Scientist: A phenylalanine on one of the target's helices lies against three side chains of our antibody Fv. The target is a phage tail assembly protein from Serratia, possibly just one domain of it.

Target: MSYPANTKEIKFYSPLTLENGSQLTSVLMREPLVRDRIEFSRMKGNDLENEVAMIANLCNMNVADVERLTSADFSQLEDMFNDFLLPPDKREKSTSSEG

Starting antibody: VH: QVQLQESGPGLVQPSQSLSITCTVSGFSLSISVIHWVRQSPGKGLEWLGVIRRKGKANYNAAFISRLSISKDNSKSQVFFKMNSLQTNDTAIYFCVRPIGLFWTLAYWGQGTLVTVSA VL: DVLMTQTPLSLPVSLGDQASISCRSSQTLQEYFGITLLEWYLQKPGQSPKLLIYKVSKRFSGVPDRFSGSGSGTDFTLKISRVEAADLGVYYCFQMDLLESTFGGGTKLEIK

Structure prediction before any mutation:
């Protein structure tokens, strides 16, 4: 799929060490599409499992790697997802700077 | 373990300002959303506002002219300030941390009673 | 602004009765990702509110299966199949909105 989509970078507080020994220091989350909503509605797990799977898809991460994030870093991903659900003029800026 | 604790003045005179501090532990405030809710004898629970991860706040429209919410991530504290108090602002004030992608209000402070009386 | 109207305001029951509490919104609730964020809370005297139901019908962890939520559009219902003493208190419906959320006025479940 080659649709243009908005993406936002999330820098982890605690970089994730992958199986090959490299570190994942940040991810790009893409803006959810209607197809992501449809796919989410078809998931059969419990709420947390489905939310993790949705976050993993939006970040192009393996579910197992998302499960190894600290709670603080997973919370960053949750917040970005919520921000994408708002109209653009209601979203937070990417840093604490004004302007 | 997640904890929230409100600290307020107890008694406030009419027309004065209310300041409440919510101190949190067991999670990072810098990446967290915090809601404010009060419970009054006349209206039960009222949602007052929310402060988002990067400090943007949204308010109940009835309070927006006199309410401000801010935070200091390094102190793990959220600050609630409401001006021009009247007796019907007497209430128990709560700070609340949601869980999940859709902000289910799971973690509540114990609340702080604020009485507005001459 | 969304108004959430609960009925009845007071619901006297005998232990073991079924109870039904209605919540109506002034307009169709904002959905997020196709999900209606309608929740139910119980506040017992001297305690903080506790979450019972979220996403209209899902029970929160530890909530007994005698509690059930239902509804769509503007009309929502909480049912308790067999009221126990521990269920007494004030029930609130709540619409979660990422911008401005709203509680209902409350329904006091009390003994006849």
């Amino acid at each position: 799929m080659s649709y243009p989509a908005n993406t936002k970078e999330i820098k982890f507080y605690s970089p994730l060490t992958l199986e090959n020994g490299s570190q994942l220091t940040s991810v790009l989350m893409r803006e959810p599409l209607v197809r992501d909503r449809i796919e989410f509605s078809r998931m059969k797990g419990n709420d947390l499992e489905n939310e993790v799977a949705m976050i993993a898809n939006l970040c192009n991460m393996n579910v197992a790697d998302v499960e190894r994030l600290t709670s603080a870093d997973f919370s960053q991903l949750e917040d970005m997802f919520n921000d994408f659900l708002l109209p653009p003029d209601k979203r937070e800026k990417s840093t604490s700077s004004e302007g | 373990q997640v904890q929230l604790q409100e600290s307020g003045p107890g008694l406030v005179q009419p027309s004065q300002s209310l300041s409440i501090t919510c101190t949190v532990s067991g999670f990072s405030l810098s990446i967290s959303v915090i809601h404010w809710v009060r419970q009054s004898p006349g209206k039960g629970l009222e949602w007052l506002g929310v402060i988002r991860r990067k400090g943007k706040a949204n308010y109940n429209a009835a309070f927006i002219s006199r309410l401000s919410i801010s935070k200091d991530n390094s102190k793990s504290q959220v600050f609630f300030k409401m001006n021009s108090l009247q007796t019907n602002d007497t209430a128990i004030y709560f700070c609340v941390r949601p869980i999940g992608l859709f902000w289910t209000l799971a973690y509540w402070g114990q609340g702080t009673l604020v009485t507005v009386s001459a | 602004d969304v108004l959430m109207t609960q009925t009845p305001l007071s619901l006297p029951v005998s232990l073991g009765d079924q109870a039904s509490i209605s919540c109506r919104s002034s307009q169709t609730l904002q959905e997020y990702f196709g999900i209606t964020l309608l929740e139910w809370y119980l506040q017992k005297p001297g305690q903080s509110p506790k979450l019972l139901i979220y996403k209209v019908s899902k029970r929160f962890s530890g909530v007994p299966d005698r509690f059930s939520g239902s509804g769509s559009g503007t009309d929502f219902t909480l049912k308790i199949s067999r009221v126990e003493a521990a269920d007494l208190g004030v029930y609130y419906c709540f619409q979660m909105d990422l911008l401005e959320s709203t509680f209902g006025g409350g329904t006091k479940l009390e003994i006849k």

Colleague: That is Phe81. Every structure and binding effect we discuss is inferred by computation, not measured. I label antibody residues HC or LC for heavy or light chain, and unlabelled residues are the target's. Numbering runs sequentially along each chain, and each round starts from the template, our best design so far.

Scientist: Does valine in place of HC Ser30, with arginine in place of LC Lys58, sacrifice binding strength?

Colleague: No, predicted strength is preserved, and the template stays. Valine lacks the hydroxyl that hydrogen-bonds to Tyr13, while arginine keeps the salt bridge to Asp47. That hydrogen bond appears dispensable.

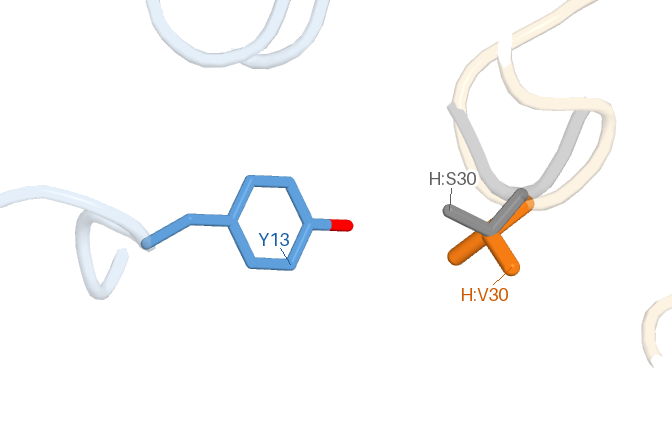
Valine in place of HC Ser30 near Tyr13, with the old side chain gray, the new one orange and the target blue. Only one of the repeated predictions is pictured each time, with dashes for its possible hydrogen bonds; the text counts only contacts that most of the models share.

Scientist: Would a variant with leucine in place of HC Ile31 and methionine in place of LC Lys58 beat the template?

Colleague: Probably not; they are predicted to be even. Leucine still touches Tyr13 and Ala72, trading Gln76 for Ser75. Uncharged methionine gives up the Asp47 salt bridge, so that too seems expendable.

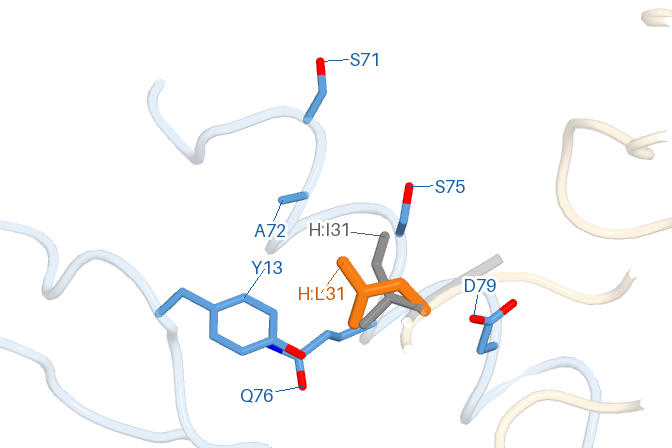
Leucine in place of HC Ile31, with Tyr13, Ala72, Ser75 and Gln76.

Scientist: Is a variant with asparagine in place of HC Arg52 and valine in place of HC Phe102 a poorer binder?

Colleague: Yes, far poorer by prediction. In the template, arginine pairs with Asp83 and bonds to the Lys90 backbone, while phenylalanine rests on Phe81 and Leu85. Shorter side chains plausibly cannot reach these partners, but the variant has no reliable modelled arrangement, and neither mutation can be singled out.

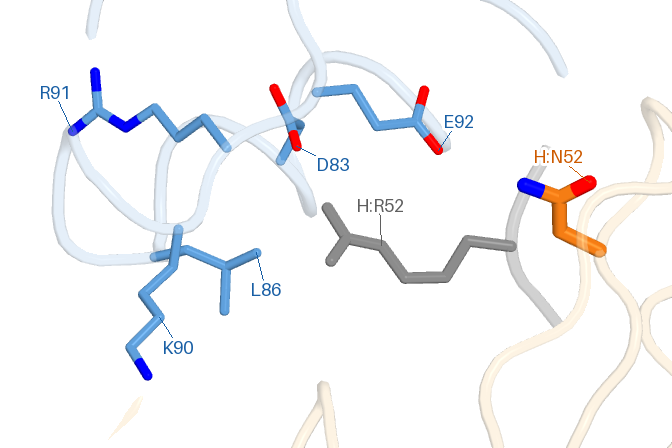
Asparagine in place of HC Arg52, with Asp83, Lys90 and Glu92.

Scientist: Suppose someone puts valine in place of HC Leu101 and tryptophan in place of HC Phe102. Is that an upgrade?

Colleague: No, the prediction is more of a wash. Valine keeps leucine's contacts with Glu51, Glu78, Phe81 and Asn82. Tryptophan stays on Phe81, exchanges Leu85 for Phe40 and hydrogen-bonds to Glu51. Both remain hydrophobic, which may explain the tolerance.

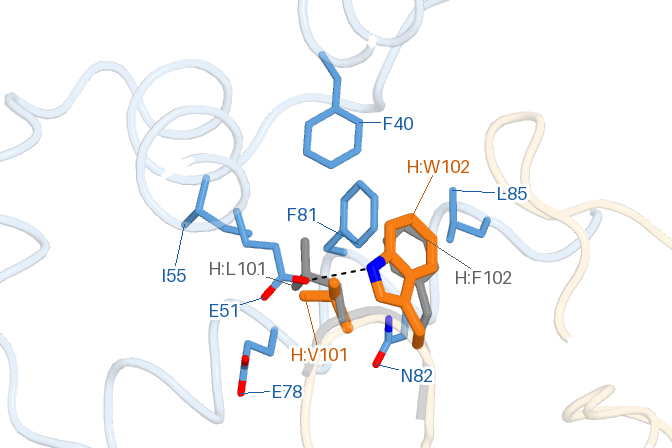
Valine in place of HC Leu101 and tryptophan in place of HC Phe102, with Phe40, Glu51 and Phe81.

Scientist: With proline in place of HC Ile31 and arginine in place of HC Gly100, does the antibody become less sticky?

Colleague: No, it is modelled as about equally sticky. Proline retains Tyr13 and Gln76 but leaves Ala72. Where glycine only grazes Glu51 and Glu78, arginine reaches Leu48 and bonds through its backbone to Asn82. HC Arg53 loses its Asp79 salt bridge, so gains and losses may cancel.

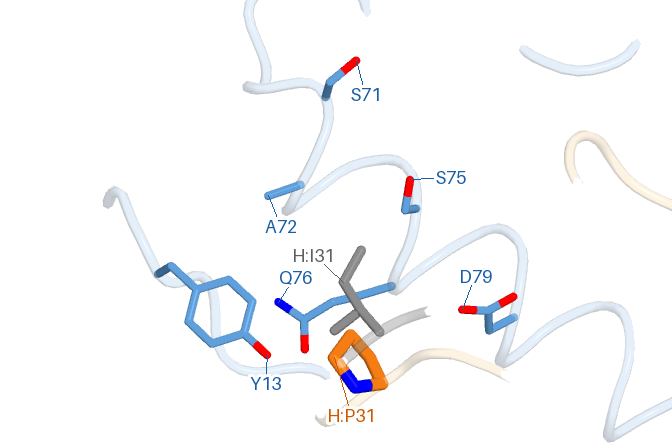
Proline in place of HC Ile31, with Tyr13, Ala72 and Gln76.

Scientist: What's the binding outcome of glutamate in place of HC Ile31 and threonine in place of HC Ala57?

Colleague: A predicted improvement, and both mutations enter the template. The contacts don't explain it. Glutamate abandons Tyr13, Ala72 and Gln76 and merely brushes Ser75, HC position 57 has no lasting contact either way, and HC Arg53 loses its bridge to Asp79.

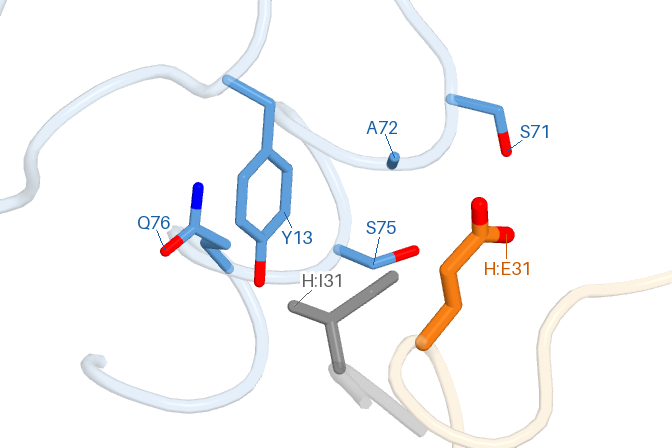
Glutamate in place of HC Ile31, with Tyr13, Ser71, Ala72 and Ser75.

Scientist: Does alanine in place of HC Pro98 sacrifice binding strength?

Colleague: No, computed strength improves, and alanine is carried forward. Neither residue steadily touches the target, so removing proline's rigid ring may let the loops resettle. HC Glu31 gains hydrogen bonds to Ser71 and the Ala72 backbone, and HC Arg52 switches from the backbone of Lys90 to that of Asp79, though HC Arg53 loses a bond to Glu92.

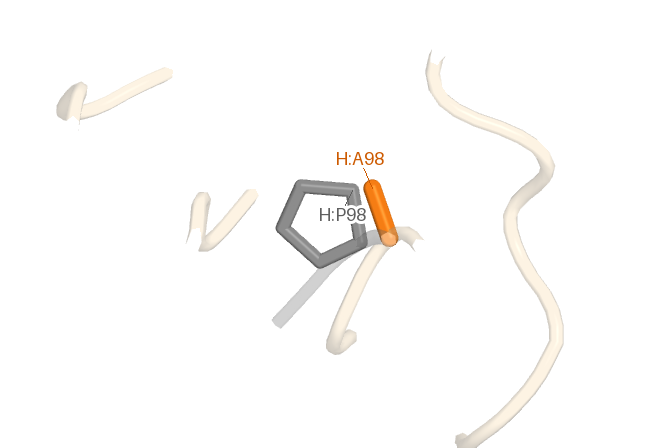
Alanine in place of HC Pro98, with no target residue near enough to draw.

Scientist: Would leucine in place of HC Arg52, with alanine in place of HC Gly55, beat this template?

Colleague: Probably not; it is expected to fall short. Arginine forms salt bridges with Asp79, Asp83 and Glu92, whereas leucine holds no contact. Alanine loses glycine's faint touch on Glu92, and HC Lys56 slips off Arg91 and Glu92. Removing a positive charge from this acidic patch is the likelier cause, though it isn't isolated.

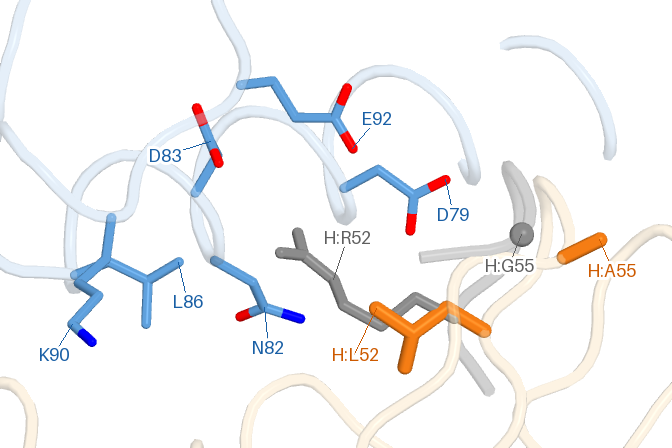
Leucine in place of HC Arg52 and alanine in place of HC Gly55, with Asp79, Asp83 and Glu92.

Scientist: Is a variant with tyrosine in place of HC Leu101 and serine in place of LC Phe33 a poorer binder?

Colleague: Yes, it is predicted to be much poorer. The phenylalanine nestles among Pro32, Asp36, Arg37, Phe40, Met54, Phe81 and Leu85, a pocket that small, polar serine is unlikely to fill. Tyrosine might also crowd leucine's place by Glu51, Glu78 and Phe81. The variant's own contacts are too uncertain to confirm either idea.

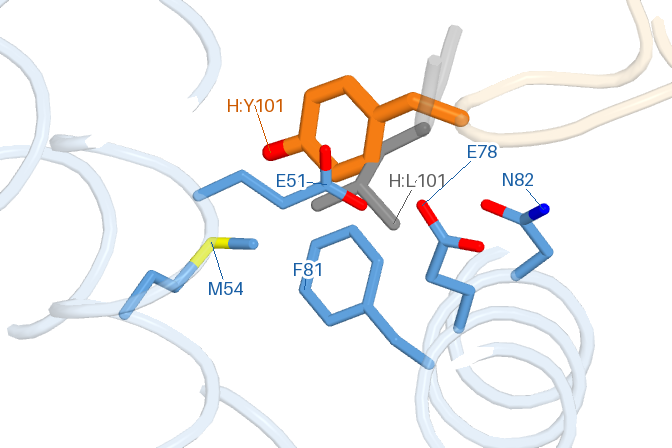
Tyrosine in place of HC Leu101, with Glu51, Met54, Glu78 and Phe81.

Scientist: Suppose arginine goes in place of HC Gly100 by itself. Is that an upgrade?

Colleague: No, a predicted downgrade. Arginine adds a salt bridge to Glu51 and a backbone bond to Asn82, but HC Glu31 loses its bonds to Ser71 and Ala72 and shifts toward Tyr13 and Gln76. The earlier arginine round has no such glutamate to disturb, which may be why it comes out even.

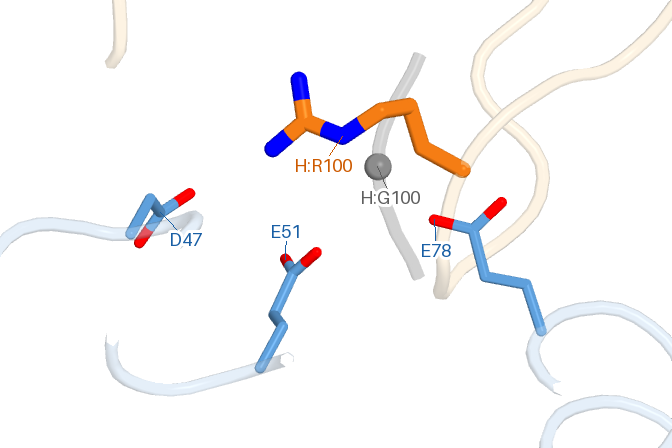
Arginine in place of HC Gly100, with Asp47, Glu51 and Glu78.

Scientist: With tyrosine in place of HC Leu101 and glycine in place of LC Tyr32, does the antibody become less sticky?

Colleague: Yes, far less in the model. Glycine nearly loses Leu85, and the new tyrosine keeps Glu51, Phe81 and Asn82 but drops Glu78. HC Arg52 also loses bonds, although LC Glu31 gains a bridge to Arg37. Both variants with HC Tyr101 fare badly, but each also removes an LC aromatic ring, so the cause stays open.

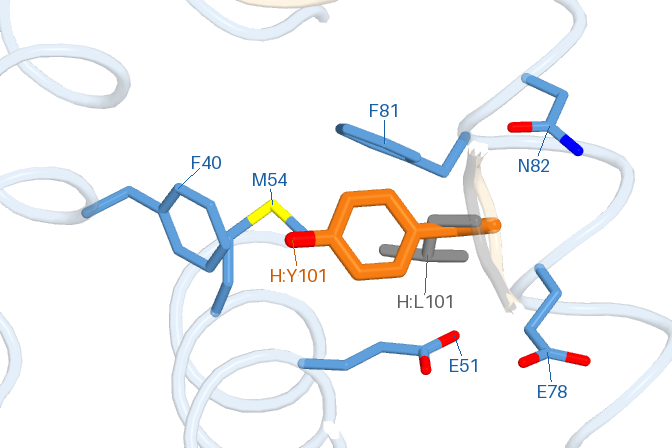
Tyrosine in place of HC Leu101, with Phe40, Glu51, Glu78 and Phe81.

Scientist: What's the outcome of isoleucine in place of HC Val33 and glycine in place of HC Ala106?

Colleague: Better predicted binding, and both join the template. Neither original residue has a steady contact, and afterward only isoleucine skims Asp79. HC Glu31 and HC Lys56 even shed some contacts, so the interface offers no clear explanation.

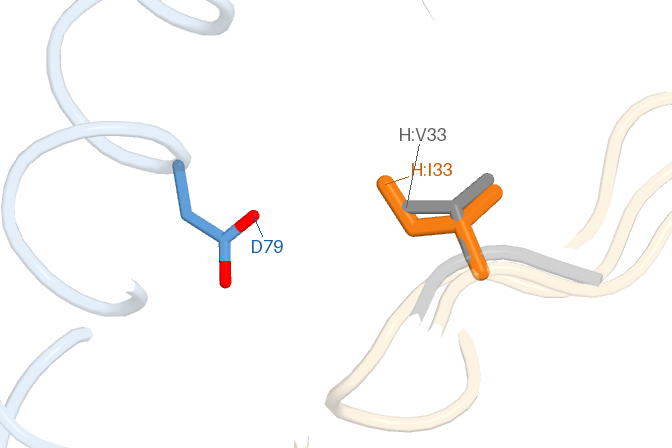
Isoleucine in place of HC Val33, with Asp79.

Scientist: Does valine in place of LC Leu98 sacrifice binding strength?

Colleague: Yes, predicted strength drops. Both side chains touch Leu86, and the variant even adds contacts from HC Phe102 to Phe40 and LC Tyr32 to Asn82. Perhaps shorter valine covers Leu86 less snugly, but the contacts don't establish that.

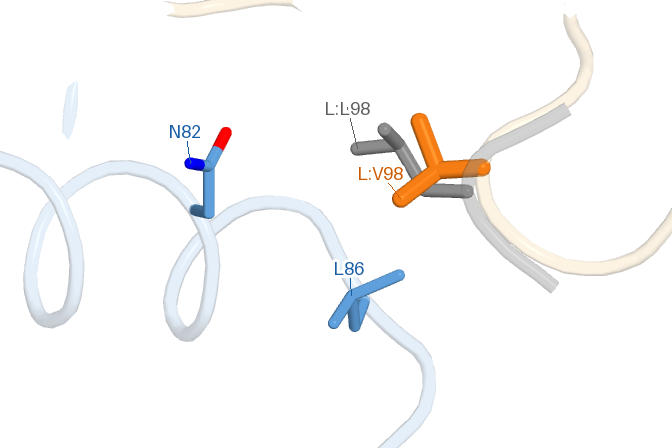
Valine in place of LC Leu98, with Asn82 and Leu86.

Scientist: Would valine in place of LC Gln30, with leucine in place of LC Ile35, beat the template?

Colleague: Probably not; they compute as even. LC position 30 stays out of steady contact. Leucine has less hold on Phe40 than isoleucine, and LC Lys55 loses its bridge to Asp47, suggesting that both contacts are secondary.

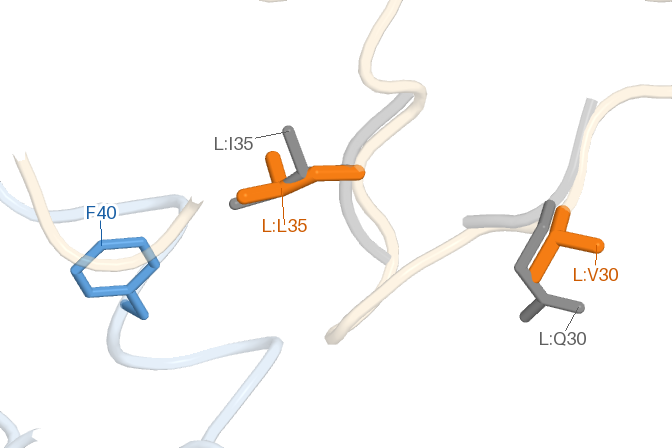
Leucine in place of LC Ile35 and valine in place of LC Gln30, with Phe40.

Scientist: Is a variant with phenylalanine in place of HC Arg53 and valine in place of HC Leu101 a poorer binder?

Colleague: Yes, by a large predicted margin. Phenylalanine still touches Asp79 but cannot replace arginine's salt bridges to Glu78 and Asp79. Valine keeps leucine's packing but loses the backbone bonds to Glu51 and Asn82. Since valine is tolerated in an earlier round, I suspect the lost charge, though the template and partner mutation differ.

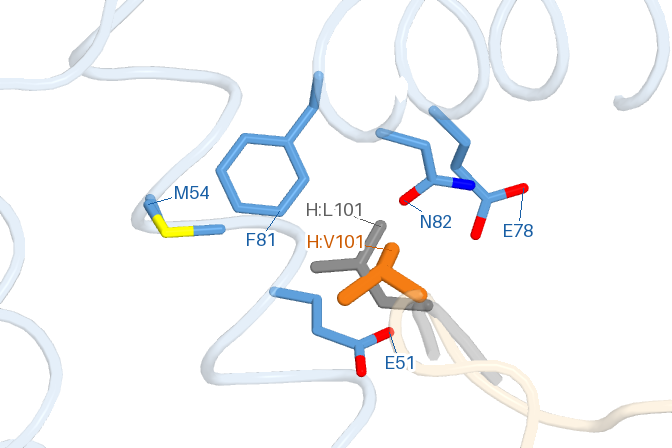
Valine in place of HC Leu101, with Glu51, Glu78, Phe81 and Asn82.

Scientist: Suppose someone puts valine in place of LC Gln30 and glycine in place of LC Met96. Is that an upgrade?

Colleague: No, a wash by prediction. Neither position engages the target steadily before or after, and a new contact between LC Leu98 and Asn82 brings no evident benefit.

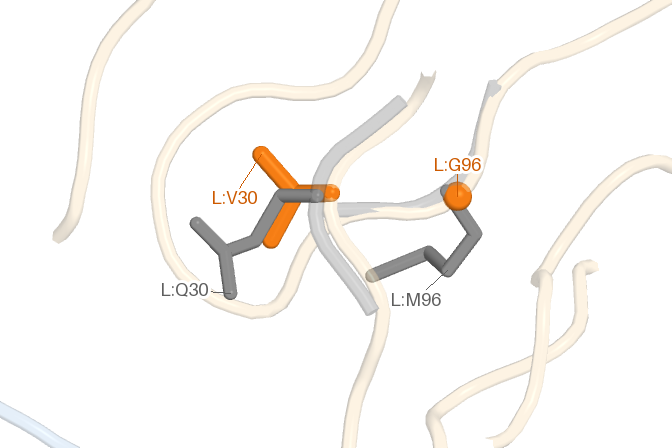
Valine in place of LC Gln30 and glycine in place of LC Met96, with no target residue near enough to draw.

Scientist: With glutamate in place of HC Lys54 and serine in place of HC Leu101, does the antibody become less sticky?

Colleague: Yes, it is expected to be far less sticky. Glutamate keeps the Glu92 contacts and pairs with Lys93, but brings negative charge close to Asp79. Serine hydrogen-bonds to Glu51 and touches Phe81, yet loses Glu78 and Asn82. Repulsion and thinner packing may both contribute.

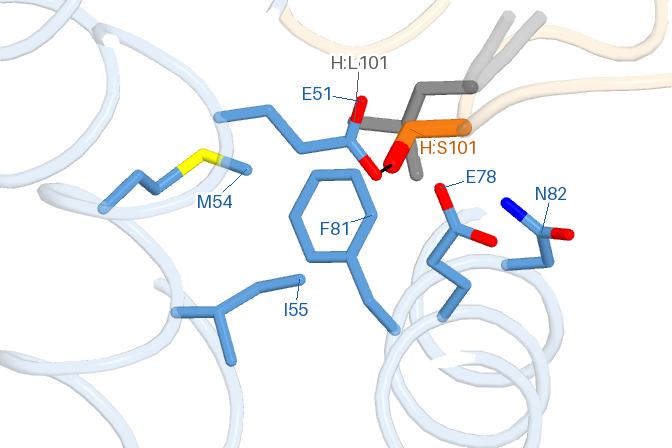
Serine in place of HC Leu101, with Glu51, Glu78, Phe81 and Asn82.

Scientist: Which design is best overall?

Colleague: The template carrying HC Glu31, HC Ile33, HC Thr57, HC Ala98 and HC Gly106, with LC unchanged. It is predicted to bind far better than the start, and its interface is modelled with confidence.

Final antibody: VH: QVQLQESGPGLVQPSQSLSITCTVSGFSLSESIIHWVRQSPGKGLEWLGVIRRKGKTNYNAAFISRLSISKDNSKSQVFFKMNSLQTNDTAIYFCVRAIGLFWTLGYWGQGTLVTVSA VL: DVLMTQTPLSLPVSLGDQASISCRSSQTLQEYFGITLLEWYLQKPGQSPKLLIYKVSKRFSGVPDRFSGSGSGTDFTLKISRVEAADLGVYYCFQMDLLESTFGGGTKLEIK

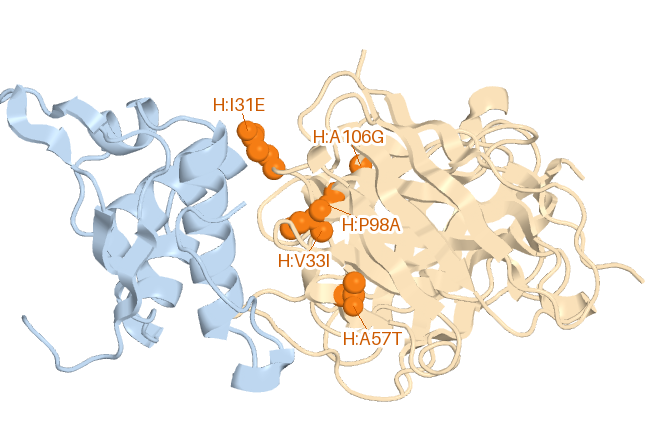
The whole final complex, with the target pale blue, the antibody pale orange and the mutated side chains as orange spheres.

Scientist: So what does this target want from a binder?

Colleague: The predictions favor hydrophobic cover around Phe81, Leu85 and Leu86: aromatic rings at LC Tyr32, LC Phe33 and HC Phe102, an aliphatic side chain at HC Leu101, and leucine over valine at LC Leu98. They also favor positive charge, from HC Arg52 and HC Arg53, against Glu78, Asp79, Asp83 and Glu92. Much of this rests on paired mutations.

The predicted gains come at the margins, from HC Glu31 and positions with little direct contact, perhaps by adjusting loop shape. Individual bonds to Tyr13 and Asp47 seem negotiable. The predictions argue against stripping out those rings or arginines, placing an acid beside Asp79, putting tyrosine or serine at HC position 101, or combining HC Arg100 with HC Glu31.